# Mutations in an antibody Fv against vitellogenin-1

A loop leucine, lying just ahead of a pair of glutamates, stood out in the site studied on vitellogenin-1 (vit-1), a yolk protein precursor from Caenorhabditis elegans. The binder was an antibody Fv.

Target sequence: SVCKVQKNQIRTFDDVLYNTPLTTCYSLIAKDCSEEPTFAVLSKKTEKNSEEMIIKVIRGEQEIVAQLQNEEIRVKVDGKKILSEDYSAHQIERLGESDIVIELPEGEVRFDGYTIKTQLPSYSRKNQLCGLCGNNDDESTNEFYTSDNTETKDIEEFHRSYLLKNEECE

Starting design: VH: EVQLVQSGAEVKKPGSSVKVSCKASGGTFSNYAISWVRQAPGQGLEWMGVIIPIFGTANYAQKFQGRVTITADESTSTAYMELSSLRSEDTAVYYCARGKYRGSYFDYWGQGTLVTVSS VL: NFMLTQPHSVSESPGKTVTISCTRSSGSIASYYVQWYQQRPGSAPTTVIYEDNQRPSGVPDRFSGSIDSSSNSASLTISGLKTEDEADYYCQSYDSSTHWVVFGGGTKLTVL

Here is the predicted structure of the unmutated complex.
């Protein structure tokens, strides 16, 4: 199963396409919401009117932040800039100057500054995923569940429930 | 403005447990690191553990492993620290503190919660 | 694991400069960021220096931080000492393998 975030749109794990007005605040894209979470993927826009994004991946004991700067992907692990020669020590693979893969426990996240592709096995974390990418339950009906696991038909309420506002963003 | 507001002082008997809350006002705290730090009377600061609420997993200092549980409730923007099997030497002020990520400095501190353990 | 060792107390007169040291027992002080916290009696700690030598907004520039790799130590320097600077000061660093936060033992600054 693949969830794709690109051009202000999300195609969920369950193949549901909808508009997502990502902001300069982080939004939760996909997370292992089981009793023993193993990963979370978050994203924000670099600027209000840009299609360029910053990605944050929380994986076990590490927090990985990546963004495109000067046509090259820059990676920080736990706030410290990592050079491409150190990527493999953090289960990150560089595919090109602007393209990386970040390994997940049972999947991966591919990011090039403009597109986020989260790929998980179809058997992985069934009905235990949450976020804007949906729950990966193989049903394509309107399955907008807010962060408190309440079903909603209001896409704005759905987006708002995964938005992480703070003093540094709007 | 972000503030961390903790629950009030508690008096406990040895062998019991205490659960201290830390509520973030002024926004969500889900992708921040929330640490718990205690200070016994006349003593220095002692780190107990950390949680990133959106991730949900906590890490604990070795000294407290097995006695402390740190949790978070994202819907209420509240973190909790529960310390079990209390002893008189657990009498301390317990602080929560926020960092923007794991490994960052603490940019906001709660006001502290005095826990007194006496018979 | 490692320890951060600070002097138990220091004192100095108003207007003068004081330096509080923080020595790391194992591993390099330069490999991990050092923070400094000020705690006045009855109050929660506040940050005066982060990431070795950076000041949060609102902290006067008479507070400065530095790293000395040769002595494996960090230092907090307060110039133009004022009576309001009388407080306990704690350094703090990290064990990256465990993500454990380690505080120094604290230094009581007295302004005479």
């Amino acid at each position: 199963s693949v969830c794709k975030v690109q051009k202000n749109q999300i195609r969920t794990f369950d193949d549901v396409l909808y508009n997502t007005p990502l902001t300069t605040c982080y939004s939760l894209i996909a997370k292992d919401c089981s009793e023993e979470p193993t990963f979370a993927v978050l994203s924000k826009k670099t600027e209000k009117n840009s299609e360029e994004m910053i990605i944050k991946v929380i994986r076990g004991e590490q927090e990985i932040v990546a963004q495109l700067q000067n046509e090259e992907i820059r990676v920080k692990v736990d706030g410290k800039k990592i050079l491409s020669e150190d990527y493999s020590a953090h289960q990150i693979e560089r595919l090109g100057e602007s393209d990386i893969v970040i390994e997940l426990p049972e999947g991966e996240v591919r990011f090039d500054g403009y597109t986020i592709k989260t790929q998980l096995p179809s058997y992985s974390r069934k009905n235990q995923l949450c976020g804007l990418c949906g729950n990966n339950d193989d049903e394509s009906t309107n399955e907008f569940y807010t962060s408190d696991n309440t079903e909603t038909k209001d896409i704005e309420e759905f987006h708002r429930s995964y938005l992480l506002k703070n003093e540094e963003c709007e | 403005e972000v503030q961390l507001v903790q629950s009030g002082a508690e008096v406990k008997k040895p062998g019991s447990s205490v659960k201290v809350s830390c509520k973030a006002s002024g926004g969500t705290f889900s992708n921040y690191a929330i640490s718990w730090v205690r200070q016994a009377p006349g003593q220095g600061l002692e780190w107990m553990g950390v949680i990133i609420p959106i991730f949900g997993t906590a890490n604990y200092a070795q000294k407290f492993q097995g006695r402390v549980t740190i949790t978070a409730d994202e819907s209420t923007s509240t973190a909790y620290m529960e310390l079990s099997s209390l002893r008189s030497e657990d009498t301390a002020v317990y602080y929560c503190a926020r960092g923007k990520y794991r490994g960052s400095y603490f940019d906001y501190w709660g006001q502290g919660t005095l826990v007194t353990v006496s018979s | 694991n490692f320890m951060l060792t600070q002097p138990h107390s220091v004192s100095e007169s108003p207007g003068k400069t004081v330096t509080i040291s923080c020595t790391r027992s194992s591993g390099s002080i330069a490999s991990y960021y050092v923070q400094w916290y000020q705690q006045r009696p009855g109050s929660a700690p506040t940050t005066v220096i982060y990431e070795d030598n950076q000041r949060p907004s609102g902290v006067p520039d008479r507070f400065s931080g530095s790293i000395d790799s040769s002595s494996n130590s960090a230092s907090l320097t307060i110039s133009g000492l004022k009576t309001e600077d009388e407080a306990d000061y704690y350094c703090q660093s990290y064990d990256s393998s465990t993500h454990w936060v380690v505080f120094g033992g604290g230094t009581k600054l007295t302004v005479l």

All structures and effects on binding came from computational prediction, and none was measured. Numbering runs sequentially along each chain and follows no antibody scheme. Binder residues are marked VH or VL, and unmarked residues belong to the target.

Design 1. When VL histidine 99 to arginine was applied to the starting design, predicted binding stayed equally poor. The model could not place the Fv reliably with either side chain in CDR-L3, and the mutation was dropped.

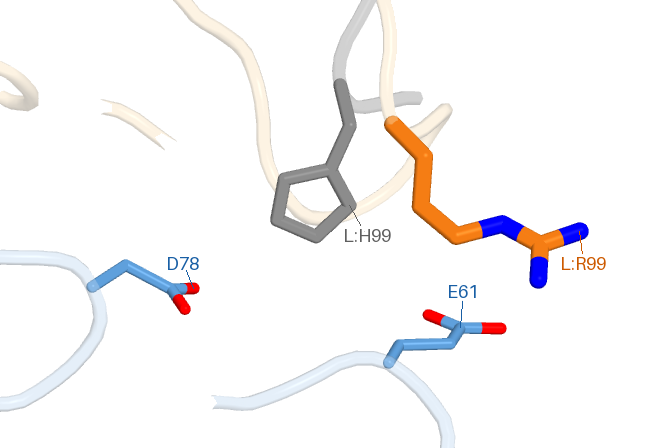
VL histidine 99 to arginine, with the old side chain in gray, the new one in orange and target residues Glu61 and Asp78 in blue. Only one of the repeated predictions is pictured each time, with dashes for its possible hydrogen bonds; only those that persist from model to model count as bonds in the text.

Design 2. The variant with VH valine 50 to glycine and VL tyrosine 32 to asparagine, built from the starting design, was predicted to be neither stronger nor weaker. Shrinking these CDR-H2 and CDR-L1 side chains left the docking uncertain, so the starting design stayed.

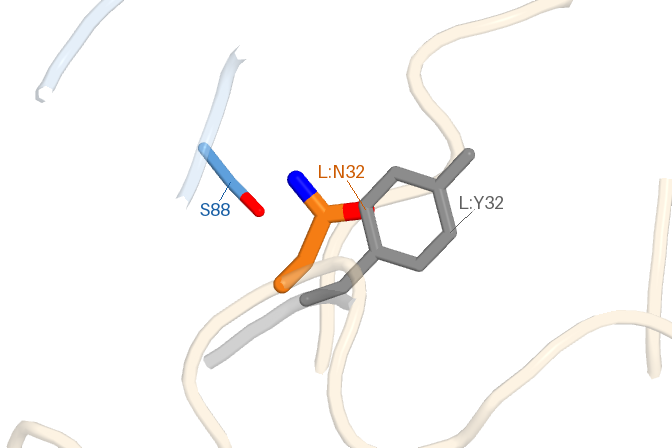
VL tyrosine 32 to asparagine near target Ser88, with the old binder overlaid on the new pose.

Design 3. The predicted effect of VL alanine 30 to aspartate was neutral. An added negative charge in CDR-L1 produced no trustworthy binding mode and was not kept.

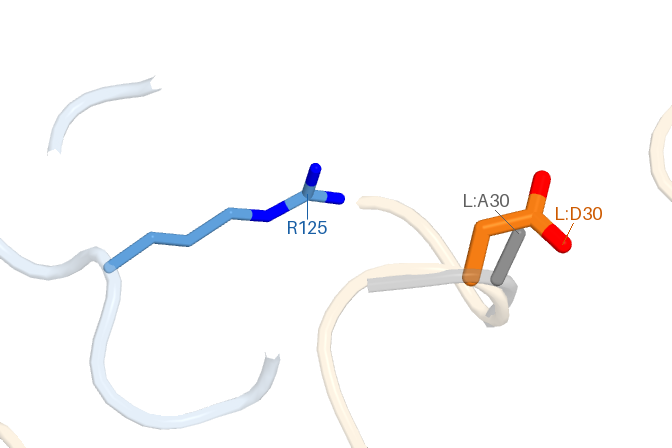
VL alanine 30 to aspartate near target Arg125, with the old binder overlaid on the new pose.

Design 4. When VH tyrosine 105 to alanine, VH tyrosine 108 to isoleucine and VL tyrosine 32 to asparagine were applied together, predicted binding rose sharply. The Fv now had a defined pose, yet neither new CDR-H3 residue made a consistent target contact, and VL Asn32 only grazed Lys80. Removing bulky rings may have let CDR-H3 adopt a better shape. The VL mutation had not rescued design 2, but its share here was not isolated. All three were carried forward in the best design so far.

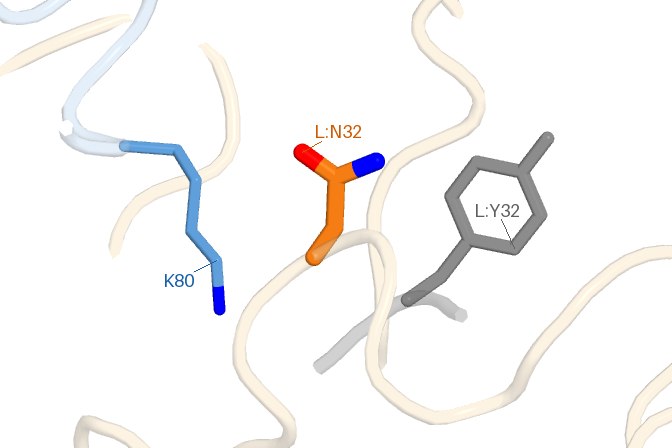
VL tyrosine 32 to asparagine beside target Lys80.

Design 5. The variant with VH valine 50 to glycine and VH tyrosine 101 to tryptophan was predicted to bind more weakly than design 4 and was set aside. VH position 50 stayed out of contact. In CDR-H3, the tyrosine had rested on Asp78 and Gly79, whereas tryptophan lay against Ile58, Gln62, Glu63 and Asp78 and hydrogen-bonded to the last. Meanwhile VH Ile52 left Ile58, and VH Arg102 lost its backbone hydrogen bond to Glu63. The larger ring may have gained its contacts at its neighbours' expense.

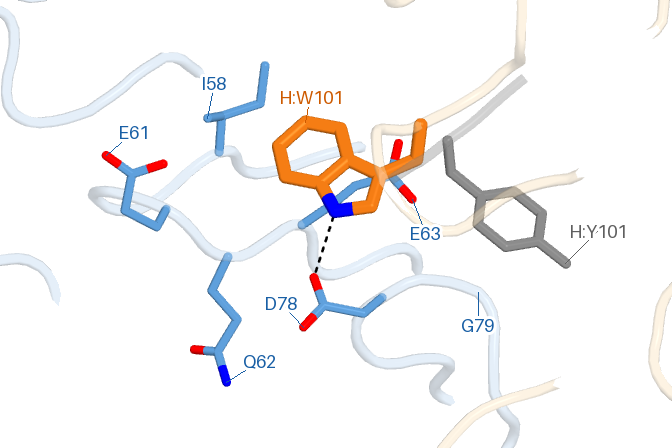
VH tyrosine 101 to tryptophan among target Ile58, Gln62, Glu63, Asp78 and Gly79.

Design 6. The combined effect of VH asparagine 31 to aspartate, VH alanine 33 to threonine and VH valine 50 to glycine on predicted binding was about neutral. In CDR-H1, the aspartate kept the contact with Leu164 and added a salt bridge and a backbone hydrogen bond to Lys56, while the threonine newly brushed Glu63. VH Arg102 gained packing on Asp78, but VH Ile52 came off Glu63 and VL Tyr33 off Lys80. Gains and losses may have cancelled, and design 4 stayed.

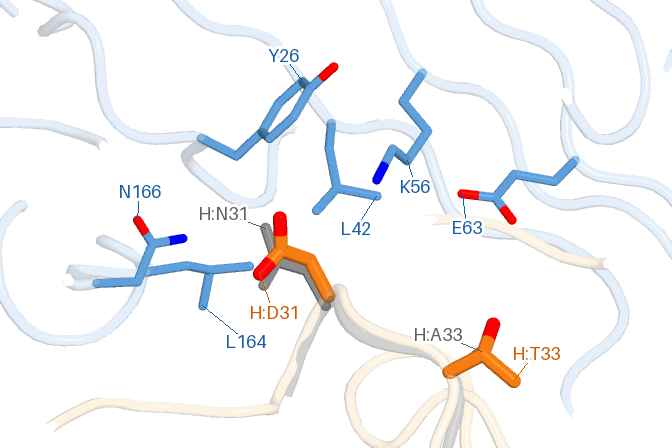
VH asparagine 31 to aspartate and VH alanine 33 to threonine, with target Lys56, Glu63 and Leu164.

Design 7. When VH asparagine 59 to lysine was applied, predicted binding probably went down. This CDR-H2 residue went from skimming Glu61 to packing against it with a salt bridge. The contacts did not explain the result, although exposed ion pairs often barely repay the cost of shedding water. The lysine was not kept.

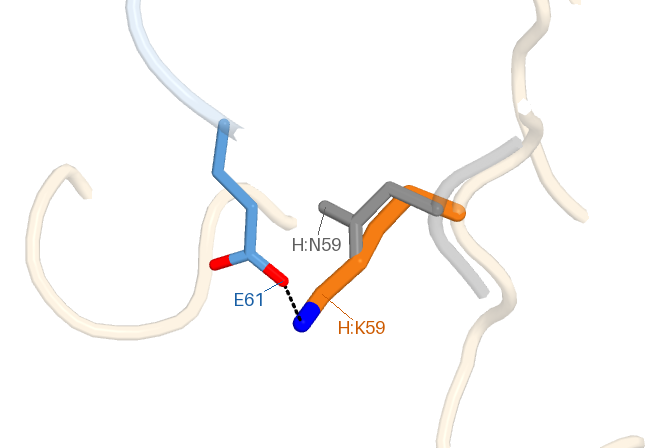
VH asparagine 59 to lysine beside target Glu61.

Design 8. The variant with VH valine 50 to glycine and VH lysine 100 to leucine, built from design 4, was the stronger predicted binder and became the best design so far. In CDR-H3, the lysine's salt bridge to Glu168 gave way to faint leucine contacts with Lys56 and Glu63, while the glycine made no steady contact. VH Thr28 and VH Ser30 settled on Leu164 and the VH Glu1 backbone bonded to Glu167, although VH Tyr101 left Asp78. The benefit may have come from this closer seating on the Leu164 loop, but neither mutation was tested alone.

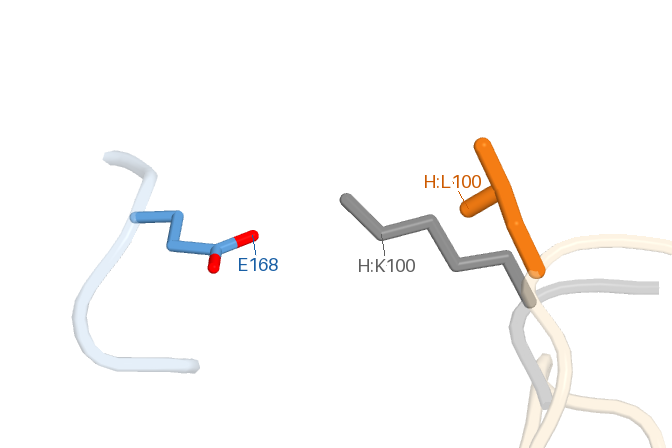
VH lysine 100 to leucine near target Glu168.

Design 9. The predicted effect of VH leucine 100 to tyrosine was strongly negative. Where leucine had lightly met Lys56 and Glu63, tyrosine left the whole Fv without a reliable placement. The position had accepted lysine and leucine, so a rigid ring was plausibly too bulky. Design 8 stayed.

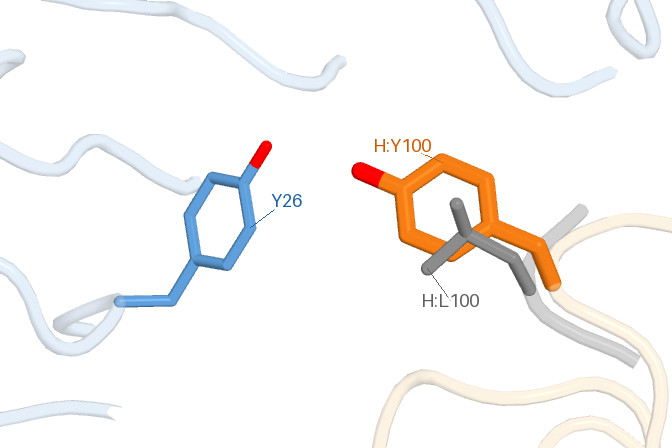
VH leucine 100 to tyrosine, shown with target Tyr26.

Design 10. When VH asparagine 31 to aspartate, VH leucine 100 to lysine and VL valine 101 to leucine were applied to design 8, predicted binding fell, and they were dropped. The aspartate paired with Lys56, the lysine with Glu168 and VH Arg98 with Glu167, while the CDR-L3 leucine stayed off the target. VH Ile54 gained contact with Leu164, but VH Thr28 lost it, VH Ile52 left Glu63 and VH Glu1 lost its bond to Glu167. Three new salt bridges apparently did not make up for the altered fit.

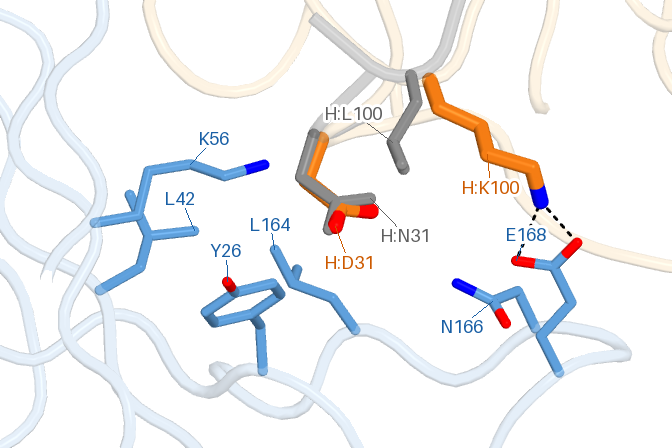
VH asparagine 31 to aspartate and VH leucine 100 to lysine, with target Lys56, Leu164 and Glu168.

Design 11. The variant with VH serine 35 to asparagine and VH leucine 100 to lysine was a far weaker predicted binder than design 8 and was discarded. The salt bridges to Glu167 and Glu168 appeared again, but VH Thr28 lost its packing on Leu164, as did VH Ile52 on Ile58. VH position 35, in CDR-H1, had no steady target contact in either form, so any harm from the larger asparagine was presumably indirect.

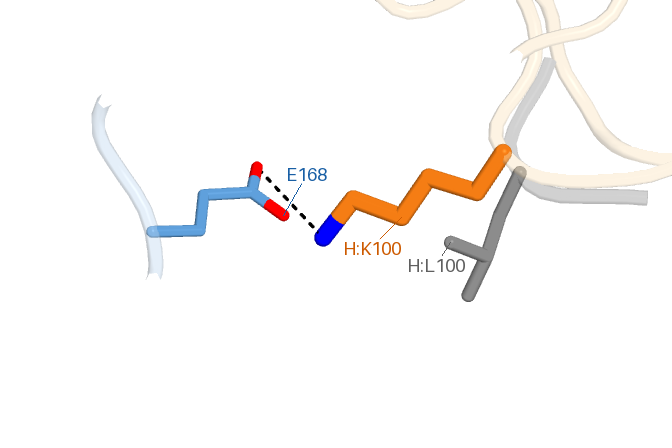
VH leucine 100 to lysine near target Glu168.

Design 12. VH asparagine 31 to aspartate, VH glycine 50 to alanine, VH glycine 99 to serine, VH leucine 100 to lysine and VL asparagine 32 to histidine together had a positive effect on predicted binding. The aspartate added its salt bridge to Lys56. The histidine packed on Lys80, which asparagine had only grazed, and hydrogen-bonded to the Asp78 backbone. This time the lysine lay lightly against Lys56 and Glu63, as leucine had, without pairing with Glu168. The alanine and serine made no lasting target contact but may have influenced loop shape. No single mutation could be credited, and all five entered the best design so far.

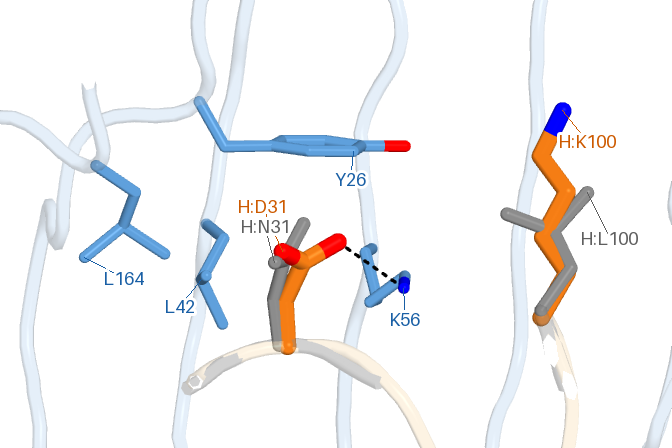
VH asparagine 31 to aspartate and VH leucine 100 to lysine, with target Tyr26, Leu42, Lys56 and Leu164.

Design 13. When VL histidine 32 to asparagine and VL threonine 98 to asparagine were applied, predicted binding stayed roughly flat. The histidine's bond to Asp78 vanished and the Lys80 contact faded, while VL position 98 in CDR-L3 still just reached Glu61. New contacts from VH Glu1, VH Val2 and VH Gly26 to Glu167 and Glu168 may have compensated. The histidine thus seemed dispensable, though design 12 stayed.

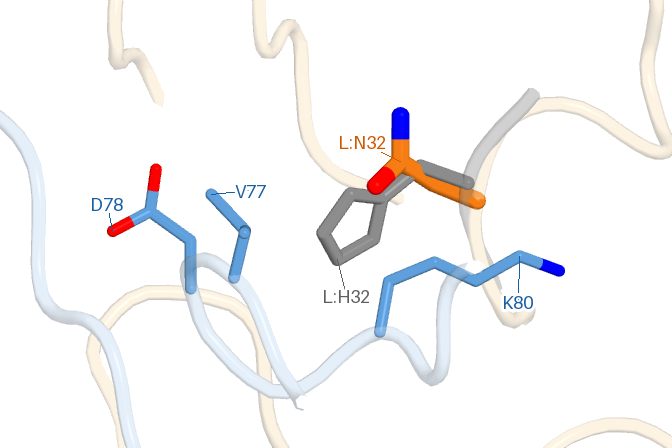
VL histidine 32 to asparagine beside target Val77, Asp78 and Lys80.

Design 14. The variant with VL threonine 98 to asparagine and VL valine 102 to isoleucine was predicted to be about as strong as design 12 and was not adopted. Before and after, the first position only brushed Glu61 and the second stayed off the target, which suggested that these CDR-L3 positions tolerated modest changes.

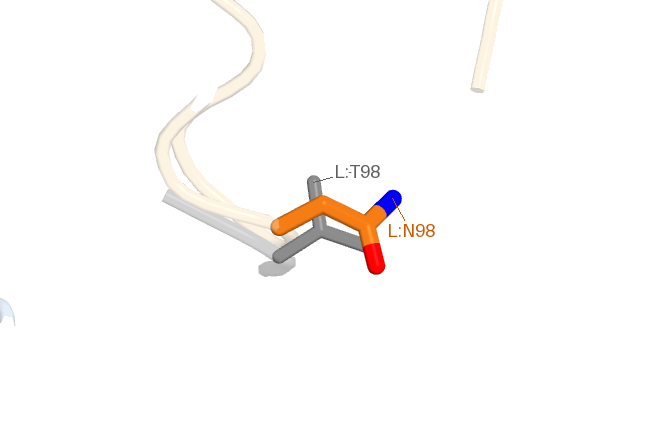
VL threonine 98 to asparagine, with no target residue near enough to draw.

Design 15. The predicted effect of VH threonine 28 to proline with VH serine 35 to threonine was about neutral. In CDR-H1, proline kept the contact with Asn166 and added Glu168, and the neighbouring VH Gly27 backbone bonded to Glu167. VH position 35 remained out of contact, and VL His99 traded packing on Gln62 for a bond to the Glu61 backbone. The extra contacts brought no clear benefit, and design 12 stayed.

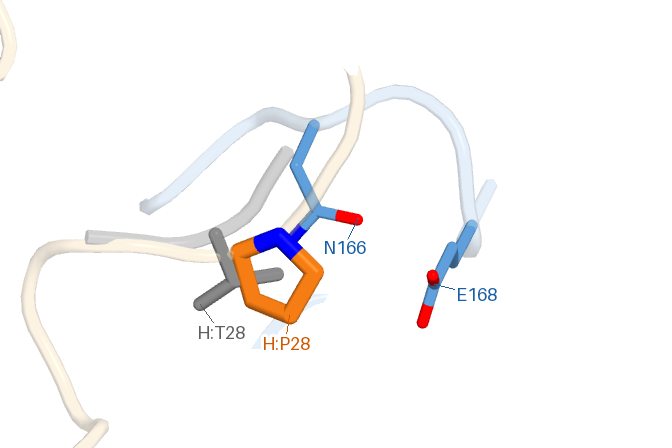
VH threonine 28 to proline beside target Asn166 and Glu168.

Design 16. When VH isoleucine 54 to tryptophan was applied, predicted binding dropped steeply, and the mutation was rejected. This CDR-H2 isoleucine had sat among Leu28, Leu42 and Leu164. Tryptophan kept the backbone bond to Lys31 but left Leu28 and reached Ala40 and Ile58. Despite new hydrogen bonds from CDR-H1, VH Ile52 lost Ile58, VH Ser30 lost its packing on Leu164 and VH Asp31 lost its backbone bond to Lys56. The indole was probably too large for this hydrophobic patch.

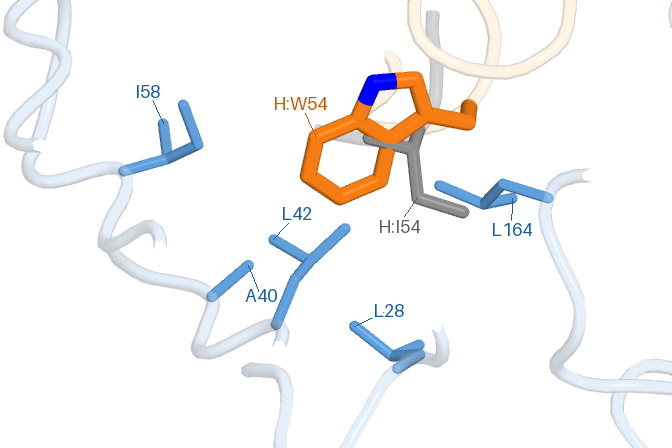
VH isoleucine 54 to tryptophan among target Leu28, Ala40, Leu42, Ile58 and Leu164.

Design 17. The variant with VH threonine 28 to proline and VL tryptophan 100 to valine, built from design 12, was a slightly stronger predicted binder and was kept. Proline again added Glu168 to the Asn166 contact and VH Gly27 bonded to Glu167, while VL Tyr94 lost a hydrogen bond to Asp78. Neither residue at VL position 100, in CDR-L3, contacted the target steadily. Since proline had brought no clear gain in design 15, the valine may have helped indirectly, but it was not tested alone.

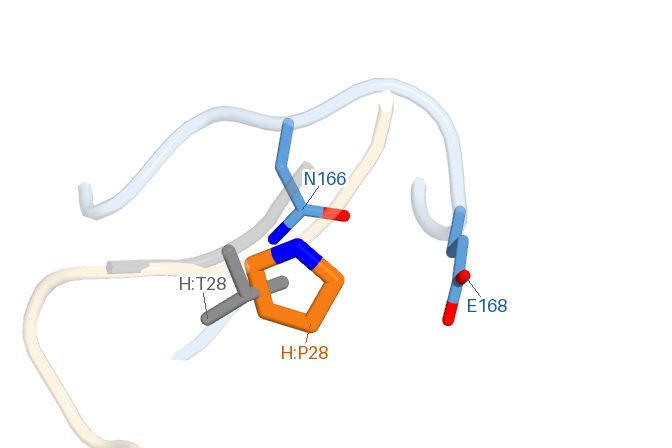
VH threonine 28 to proline, shown with target Asn166 and Glu168.

Design 17 was the best overall, with a confidently modelled interface and far better predicted binding than the start. It differed from the start by VH Pro28, VH Asp31, VH Ala50, VH Ser99, VH Ala105, VH Ile108, VL His32 and VL Val100.

Final design: VH: EVQLVQSGAEVKKPGSSVKVSCKASGGPFSDYAISWVRQAPGQGLEWMGAIIPIFGTANYAQKFQGRVTITADESTSTAYMELSSLRSEDTAVYYCARSKYRGSAFDIWGQGTLVTVSS VL: NFMLTQPHSVSESPGKTVTISCTRSSGSIASHYVQWYQQRPGSAPTTVIYEDNQRPSGVPDRFSGSIDSSSNSASLTISGLKTEDEADYYCQSYDSSTHVVVFGGGTKLTVL

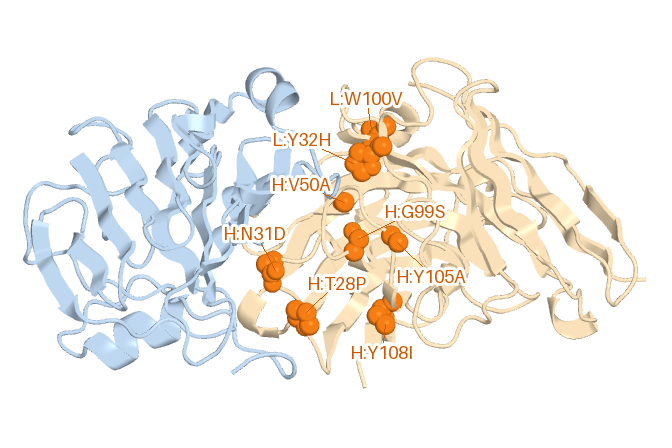
The whole final complex, with the target in pale blue, the binder in pale orange and side chains that differ from the start as orange spheres.

The predictions favored a closely fitted hydrophobic centre in CDR-H2: a medium-sized aliphatic VH Ile54 against Leu28, Leu42 and Leu164, VH Ile52 on Ile58, and aromatic VH Phe55 across Pro37 to Phe39. In CDR-H3, VH Tyr101 covered Glu63, Val65, Lys76 and Gly79, while VH Arg102 and VH Gly103 hydrogen-bonded to the target backbone. Around this centre, the favored design set acidic VH Asp31 against Lys56, compact VH Pro28 on Asn166 and Glu168, and the rings of VL His32 and VL Tyr33 on Lys80, though none was shown to help alone. Smaller residues at VH positions 105 and 108 accompanied the largest gain despite making no steady contact.

The predictions disfavored tryptophan at VH position 54, tyrosine at VH position 100 and, less certainly, tryptophan at VH position 101 and asparagine at VH position 35. Extra salt bridges to Glu61, Glu167 or Glu168 were no dependable route to better predicted binding, and every design that lost the contact between VH Ile52 and Ile58 fared worse.